The target was a head vertex assembly chaperone, and the binder was an antibody Fv made of a heavy and a light variable domain. The site on the target centred on a loop rich in serine and tyrosine, together with neighbouring strand and helix surfaces.

Target sequence: MVMKSSEIHKKITEKREALIQNALNFVYEYLLKKTNDYNVTVSIPNEIIPSEIRSELVERLVKDGYGVSWSKSNDMYSSYSRLVVVINE

Starting design: VH: EVQLVQSGAEVKKPGESLKISCKGSGYTFTYYFIGWVRQMPGEGLEWLGIIYPGESKTKYSPSFQGQVTISVDKSINTAYLHWSSLKASDTAMYFCARKELESDDGKTYTAGFDPWGQGTLVTVSS VL: EIQMTQSPSTLSASVGDRVTITCRASQSIYNYLAWYQQKPGKAPKLLIYKASTLQSGVPSRFSASGSGTEFTLTISGLQPDDFATYYCQQSLYGTIAFGQGTKVEIK

All structures and binding outcomes described here came from computation, and none was measured experimentally. Binder residues carry the prefix H: or L: for the heavy or light chain, while target residues have none. Numbering is sequential along each chain.

In the starting model, four heavy-chain side chains gathered around Tyr77. CDR-H3 lay against Tyr80 and formed salt bridges to Lys33 and Lys34 through H:Glu100 and H:Glu102. In each round, a script made two changes to the parent sequence, meaning the best design so far.

## Round 1: H:Glu55 and H:Asp105

The changes were H:Glu55 to Asp in CDR-H2 and H:Asp105 to Pro in CDR-H3. The glutamate had rested against Tyr77, Ser78 and Ser79, hydrogen bonding to both serines, and the aspartate's backbone had bonded to Ser73. The variant was a far poorer predicted binder and was discarded. It could not be placed reliably on the target. A shorter acid may have fallen short of the serines, or proline may have distorted CDR-H3.

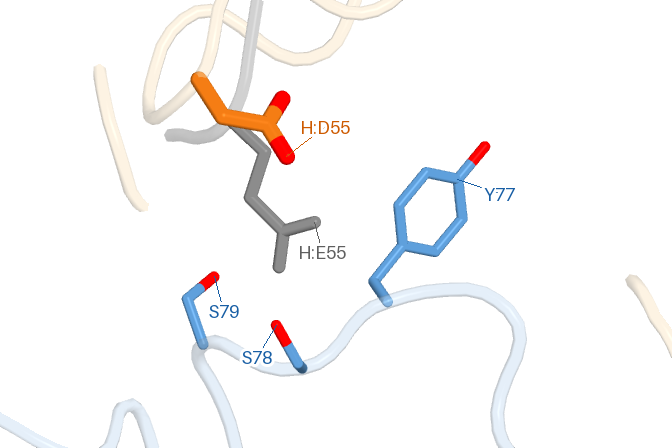
H:Glu55 to Asp, overlaid on the parent pose near Tyr77, Ser78 and Ser79, with the old side chain gray, the new one orange and target residues blue. Dashes in these pictures mark polar contacts in a single prediction; the text follows the consensus of the predictions, so the two can differ.

## Round 2: H:Gly106 and L:Tyr49

H:Gly106 to Gln in CDR-H3 was paired with L:Tyr49 to Glu in the framework. The glycine had shared a main-chain hydrogen bond with Met76, and the tyrosine had bonded to Lys34. A much poorer predicted binder resulted, leaving the parent sequence in place. No dependable complex emerged. Although glutamate could in principle pair with Lys34, losing the ring or crowding the glycine position may have mattered more.

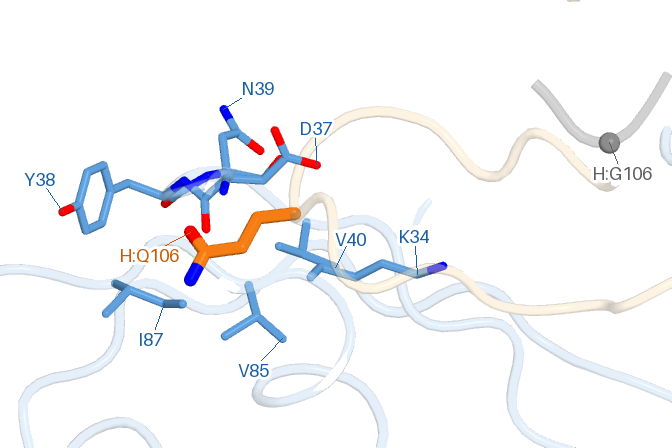
The H:Gly106 to Gln variant on the parent pose, with target residues including Lys34, Asp37 and Tyr38.

## Round 3: H:Tyr31 and H:Leu101

This round combined H:Tyr31 to Gly in CDR-H1 with H:Leu101 to Thr in CDR-H3. The tyrosine had covered Pro45, Glu47 and Ile48 and hydrogen bonded to Glu47. The leucine had leaned on Tyr80, with its backbone bonded to Ser43. The pair was rejected as a far poorer predicted binder, and its position on the target was uncertain. Both changes removed nonpolar surface, which plausibly loosened the packing.

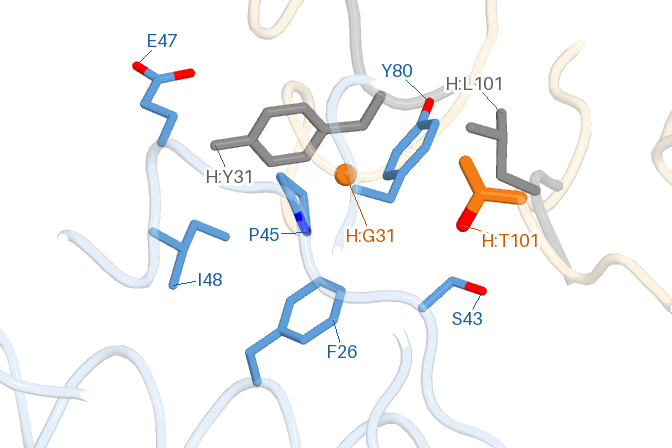
H:Tyr31 to Gly and H:Leu101 to Thr, with Ser43, Pro45, Glu47, Ile48 and Tyr80.

## Round 4: H:Tyr52 and H:Asp105

Next came H:Tyr52 to Phe in CDR-H2 and H:Asp105 to Gln. The tyrosine had contacted Tyr77 and hydrogen bonded to Ser79, while the aspartate's main chain had engaged Ser73. This made a much poorer predicted binder, which was not kept. With no trustworthy model of the complex, the lost hydroxyl and an altered CDR-H3 shape were both possible causes.

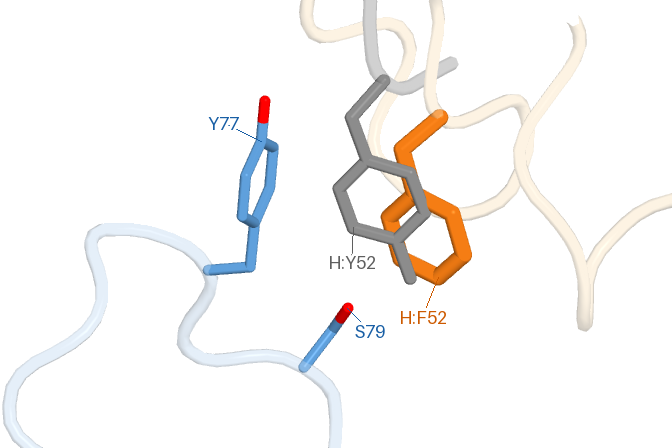
H:Tyr52 to Phe beside Tyr77 and Ser79.

## Round 5: H:Tyr31 and H:Glu55

H:Tyr31 to Met altered the residue covering Pro45, Glu47 and Ile48, and H:Glu55 to Gln altered the partner of Ser78 and Ser79. The parent sequence stood, as the variant was a far poorer predicted binder. Its contacts were unresolved. Methionine lacks the ring and hydroxyl, and an amide accepts hydrogen bonds less strongly than a carboxylate, so either could have contributed.

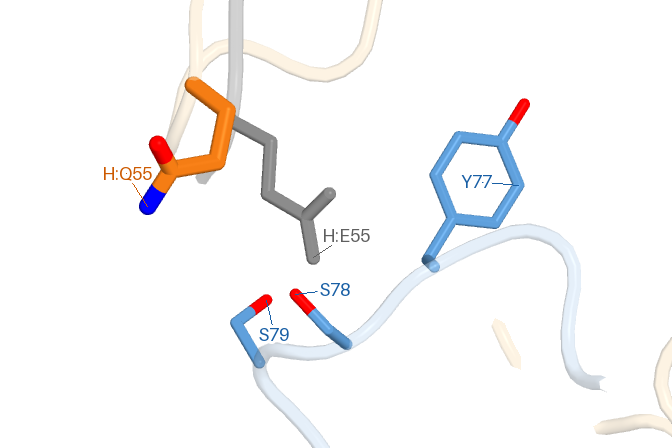
H:Glu55 to Gln on the parent pose, with Tyr77, Ser78 and Ser79.

## Round 6: H:Tyr31 and H:Gly106

H:Tyr31 to Ile was tested with H:Gly106 to Leu, at positions that had hydrogen bonded to Glu47 and Met76 respectively. The design was a much poorer predicted binder and was dropped. It found no convincing orientation. Branched isoleucine may have been a poor substitute for a flat ring, and leucine may have disfavoured a backbone conformation open to glycine.

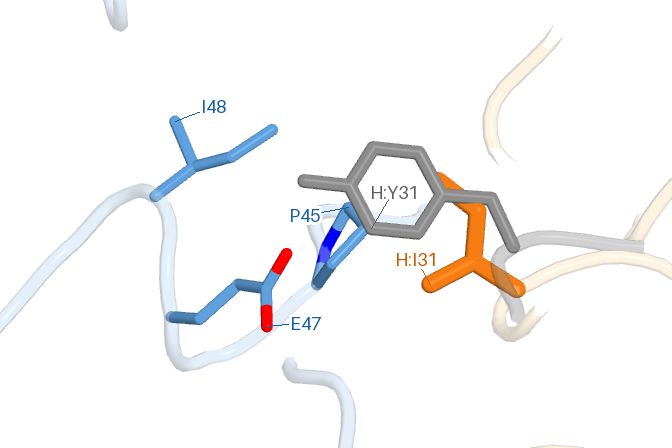
H:Tyr31 to Ile on the parent pose, with Pro45, Glu47 and Ile48.

## Round 7: H:Tyr31 and H:Ser103

The changes were H:Tyr31 to Pro, at the Pro45 patch, and H:Ser103 to Tyr in CDR-H3, where serine had only grazed Thr41, Ser43 and Arg82. They gave a far poorer predicted binder, and neither was retained. The modelled arrangement was unreliable. Proline could have bent CDR-H1 besides removing its tyrosine contact, and the new ring in CDR-H3 may have lacked room.

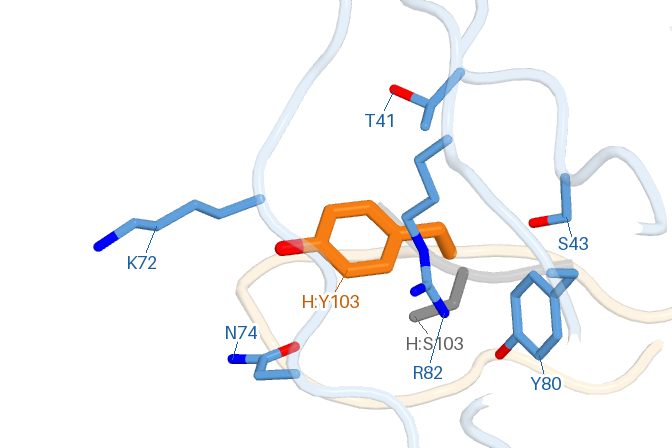
H:Ser103 to Tyr, with target residues including Thr41, Ser43 and Arg82.

## Round 8: H:Tyr31 and H:Phe33

Both H:Tyr31 to Phe and H:Phe33 to Ile fell in CDR-H1. The tyrosine had bonded to Glu47, and the phenylalanine had sat against Tyr77. As a much poorer predicted binder, the variant was set aside. It had no well-defined placement, perhaps because it lacked the hydroxyl for Glu47, one of the rings around Tyr77, or both.

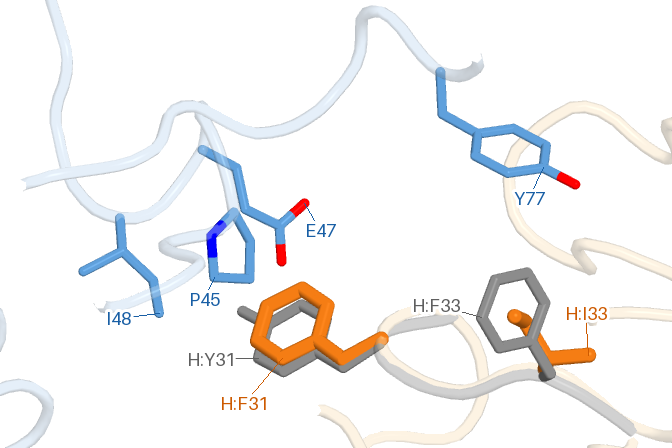
H:Tyr31 to Phe and H:Phe33 to Ile on the parent pose, with Pro45, Glu47, Ile48 and Tyr77.

## Round 9: H:Tyr31 and L:Gly94

Here H:Tyr31 to Phe, at the Glu47 contact, accompanied L:Gly94 to Ser, at a CDR-L3 position with no consistent target partner. The outcome was a far poorer predicted binder, so the parent sequence remained. No reliable complex was obtained. Since only the tyrosine had steadily touched the target, its hydroxyl seemed important, although serine could have reshaped CDR-L3.

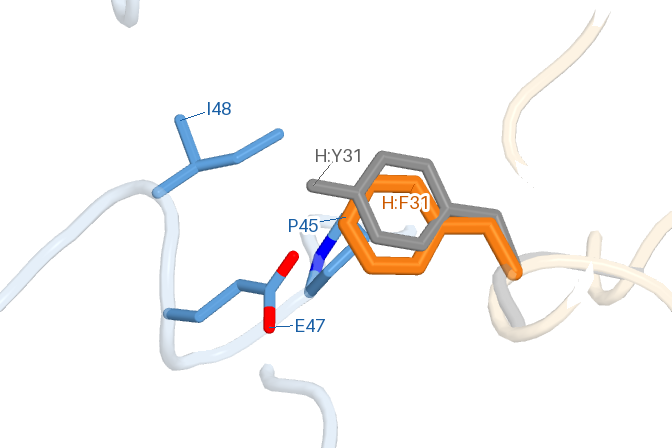
H:Tyr31 to Phe on the parent pose, near Pro45, Glu47 and Ile48.

## Round 10: H:Glu55 and H:Gly106

H:Glu55 to Arg and H:Gly106 to Ile replaced residues that had held the same target loop, the first at Tyr77 through Ser79 and the second at Met76. Together they produced a much poorer predicted binder, which was discarded. Its docking was uncertain. Arginine's side chain cannot accept hydrogen bonds as glutamate's does, and isoleucine may have obstructed the approach to Met76.

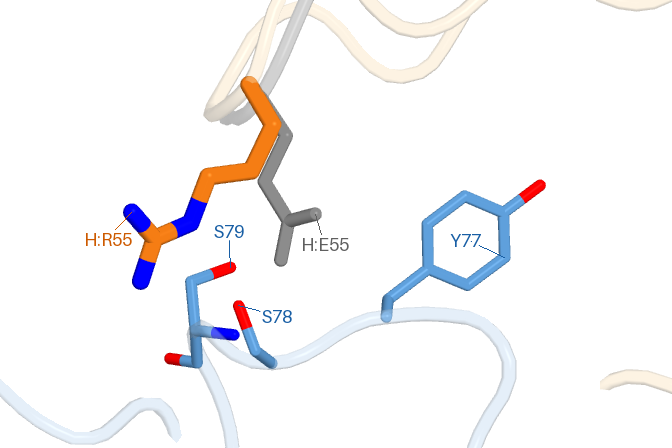
H:Glu55 to Arg on the parent pose, with Tyr77, Ser78 and Ser79.

## Round 11: H:Tyr31 and H:Gly106

This round joined H:Tyr31 to Ile with H:Gly106 to Trp, affecting the packing around Pro45 and the main-chain bond to Met76. The variant, a far poorer predicted binder, was not carried forward. Its interface could not be defined. Tryptophan may have been too bulky, but the missing tyrosine could equally have been responsible.

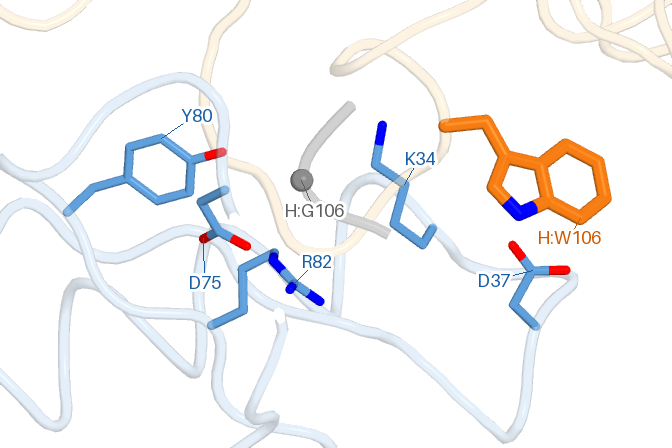
H:Gly106 to Trp on the parent pose, with target residues including Asp75, Tyr80 and Arg82.

## Round 12: H:Tyr52 and L:Tyr93

H:Tyr52 to Arg came with L:Tyr93 to Glu in CDR-L3. The first tyrosine had engaged Tyr77 and Ser79, whereas the second had merely brushed Met76. The parent sequence was kept over this much poorer predicted binder. The variant had no credible placement, possibly because charged groups were costly to bury beside Met76 and Tyr77.

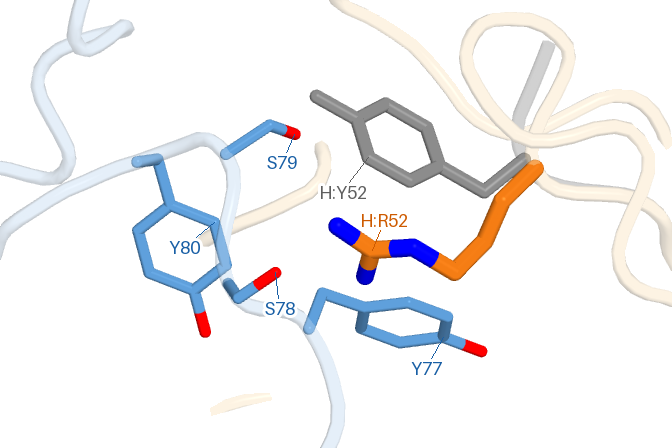
H:Tyr52 to Arg on the parent pose, with Tyr77, Ser78, Ser79 and Tyr80.

## Round 13: H:Tyr52 and L:Thr53

H:Tyr52 to Phe was combined with L:Thr53 to Phe in CDR-L2. The tyrosine had contacted Tyr77 and bonded to Ser79, and the threonine had made no persistent contact. This design was a better predicted binder and became the parent sequence.

H:Phe52 stayed against Tyr77 without the Ser79 bond, and L:Phe53 settled against Asp37. New hydrogen bonds linked H:Asp104 to Thr41 and the L:Leu54 backbone to Thr35, although H:Glu102 now lay near the like charge of Asp37. The wider light-chain footprint probably outweighed these costs, but neither change was tested alone. The result also made H:Asp105 to Gln the likelier cause of the loss in round 4.

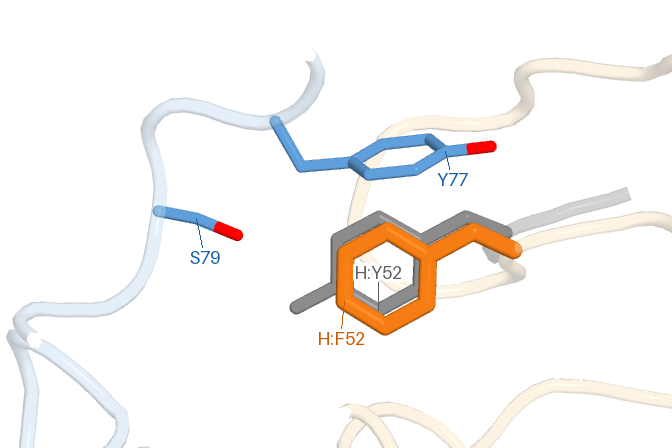
H:Tyr52 to Phe, shown with Tyr77 and Ser79.

## Round 14: H:Asp104 and L:Leu54

The changes were H:Asp104 to Glu in CDR-H3 and L:Leu54 to Trp in CDR-L2. The aspartate had hydrogen bonded to Thr41 and, through its backbone, to Arg82. The leucine's backbone had bonded to Thr35. A better predicted binder emerged, and both changes entered the parent sequence.

H:Glu104 kept the Arg82 bond but lost the one to Thr41. L:Trp54 lay against Asn36, with backbone bonds to Thr35 and Asn36. Nearby, L:Lys50 gained a salt bridge to Asp37, and the L:Ser52 backbone bonded to Asn36. The new contacts all involved CDR-L2, suggesting that this loop was seated more closely, though the glutamate may also have contributed.

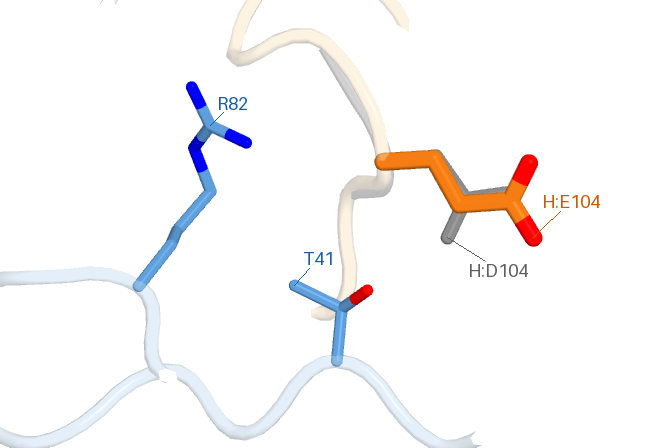
H:Asp104 to Glu beside Thr41 and Arg82.

## Round 15: H:Phe52 and H:Leu101

H:Phe52 to Glu was paired with H:Leu101 to Trp. The phenylalanine had flanked Tyr77, and the leucine had touched Tyr80 while its main chain bonded to Ser43. Compared with the parent sequence, this was a far poorer predicted binder and was rejected. Its modelled contacts could not be trusted. As with arginine earlier, a charge may have been ill suited beside Tyr77. The leucine's niche may also have fitted neither small threonine nor large tryptophan.

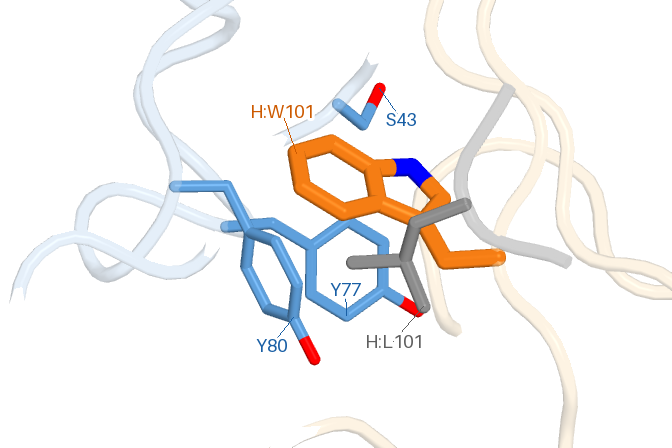
H:Leu101 to Trp, with Ser43, Tyr77 and Tyr80.

## Round 16: H:Tyr31 and H:Tyr32

H:Tyr31 to Leu and H:Tyr32 to Leu replaced adjacent CDR-H1 rings. The first had covered Phe26, Pro45 and Glu47 and bonded to Glu47, while the second had made only glancing contact with Lys33. The variant proved a much poorer predicted binder and was dropped. No clear binding mode remained, plausibly because leucine supplied neither the ring nor the hydroxyl of H:Tyr31.

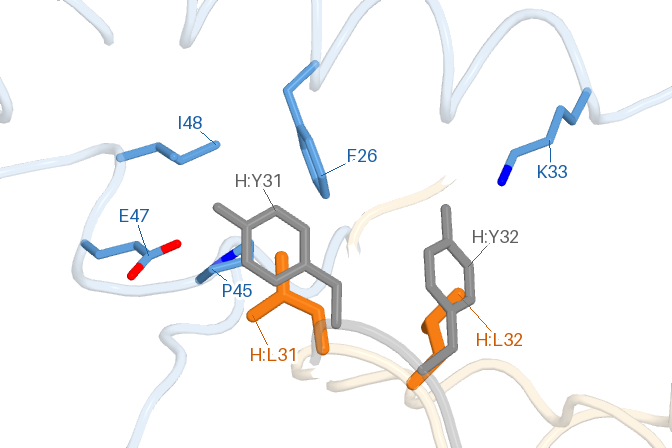
H:Tyr31 to Leu and H:Tyr32 to Leu on the parent pose, with Phe26, Lys33, Pro45, Glu47 and Ile48.

## The resulting design and the target's preferences

The best design was that of round 14, a far better predicted binder than the start. It carried H:Tyr52 to Phe, H:Asp104 to Glu, L:Thr53 to Phe and L:Leu54 to Trp, and its interface was modelled with confidence.

Final design: VH: EVQLVQSGAEVKKPGESLKISCKGSGYTFTYYFIGWVRQMPGEGLEWLGIIFPGESKTKYSPSFQGQVTISVDKSINTAYLHWSSLKASDTAMYFCARKELESEDGKTYTAGFDPWGQGTLVTVSS VL: EIQMTQSPSTLSASVGDRVTITCRASQSIYNYLAWYQQKPGKAPKLLIYKASFWQSGVPSRFSASGSGTEFTLTISGLQPDDFATYYCQQSLYGTIAFGQGTKVEIK

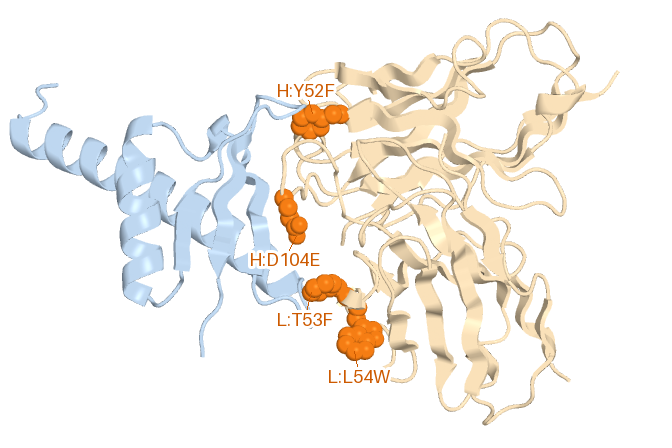
The whole final complex, with the target pale blue, the binder pale orange and side chains that differ from the start as orange spheres.

The predictions favoured an aromatic enclosure for Tyr77, built from H:Phe33, H:Phe52 and H:Tyr109 with help from H:Lys57. Around it, they favoured H:Tyr31 for packing and hydrogen bonding at Pro45 and Glu47, the long acid H:Glu55 for Ser78 and Ser79, and the medium-sized nonpolar H:Leu101 against Tyr80. H:Glu104, H:Asp105 and H:Gly106 supplied backbone bonds. The acids H:Glu100 and H:Glu102 met the target's lysines but were never varied.

Because changes came in pairs, the case against any single one remained an inference. The predictions disfavoured every variant that replaced H:Tyr31, H:Glu55, H:Leu101, H:Asp105 or H:Gly106, or put a charge at heavy-chain position 52. They favoured preserving that heavy-chain core and extending the interface across Thr35, Asn36 and Asp37, with aromatic side chains at L:Phe53 and L:Trp54 and the positive charge of L:Lys50 facing Asp37.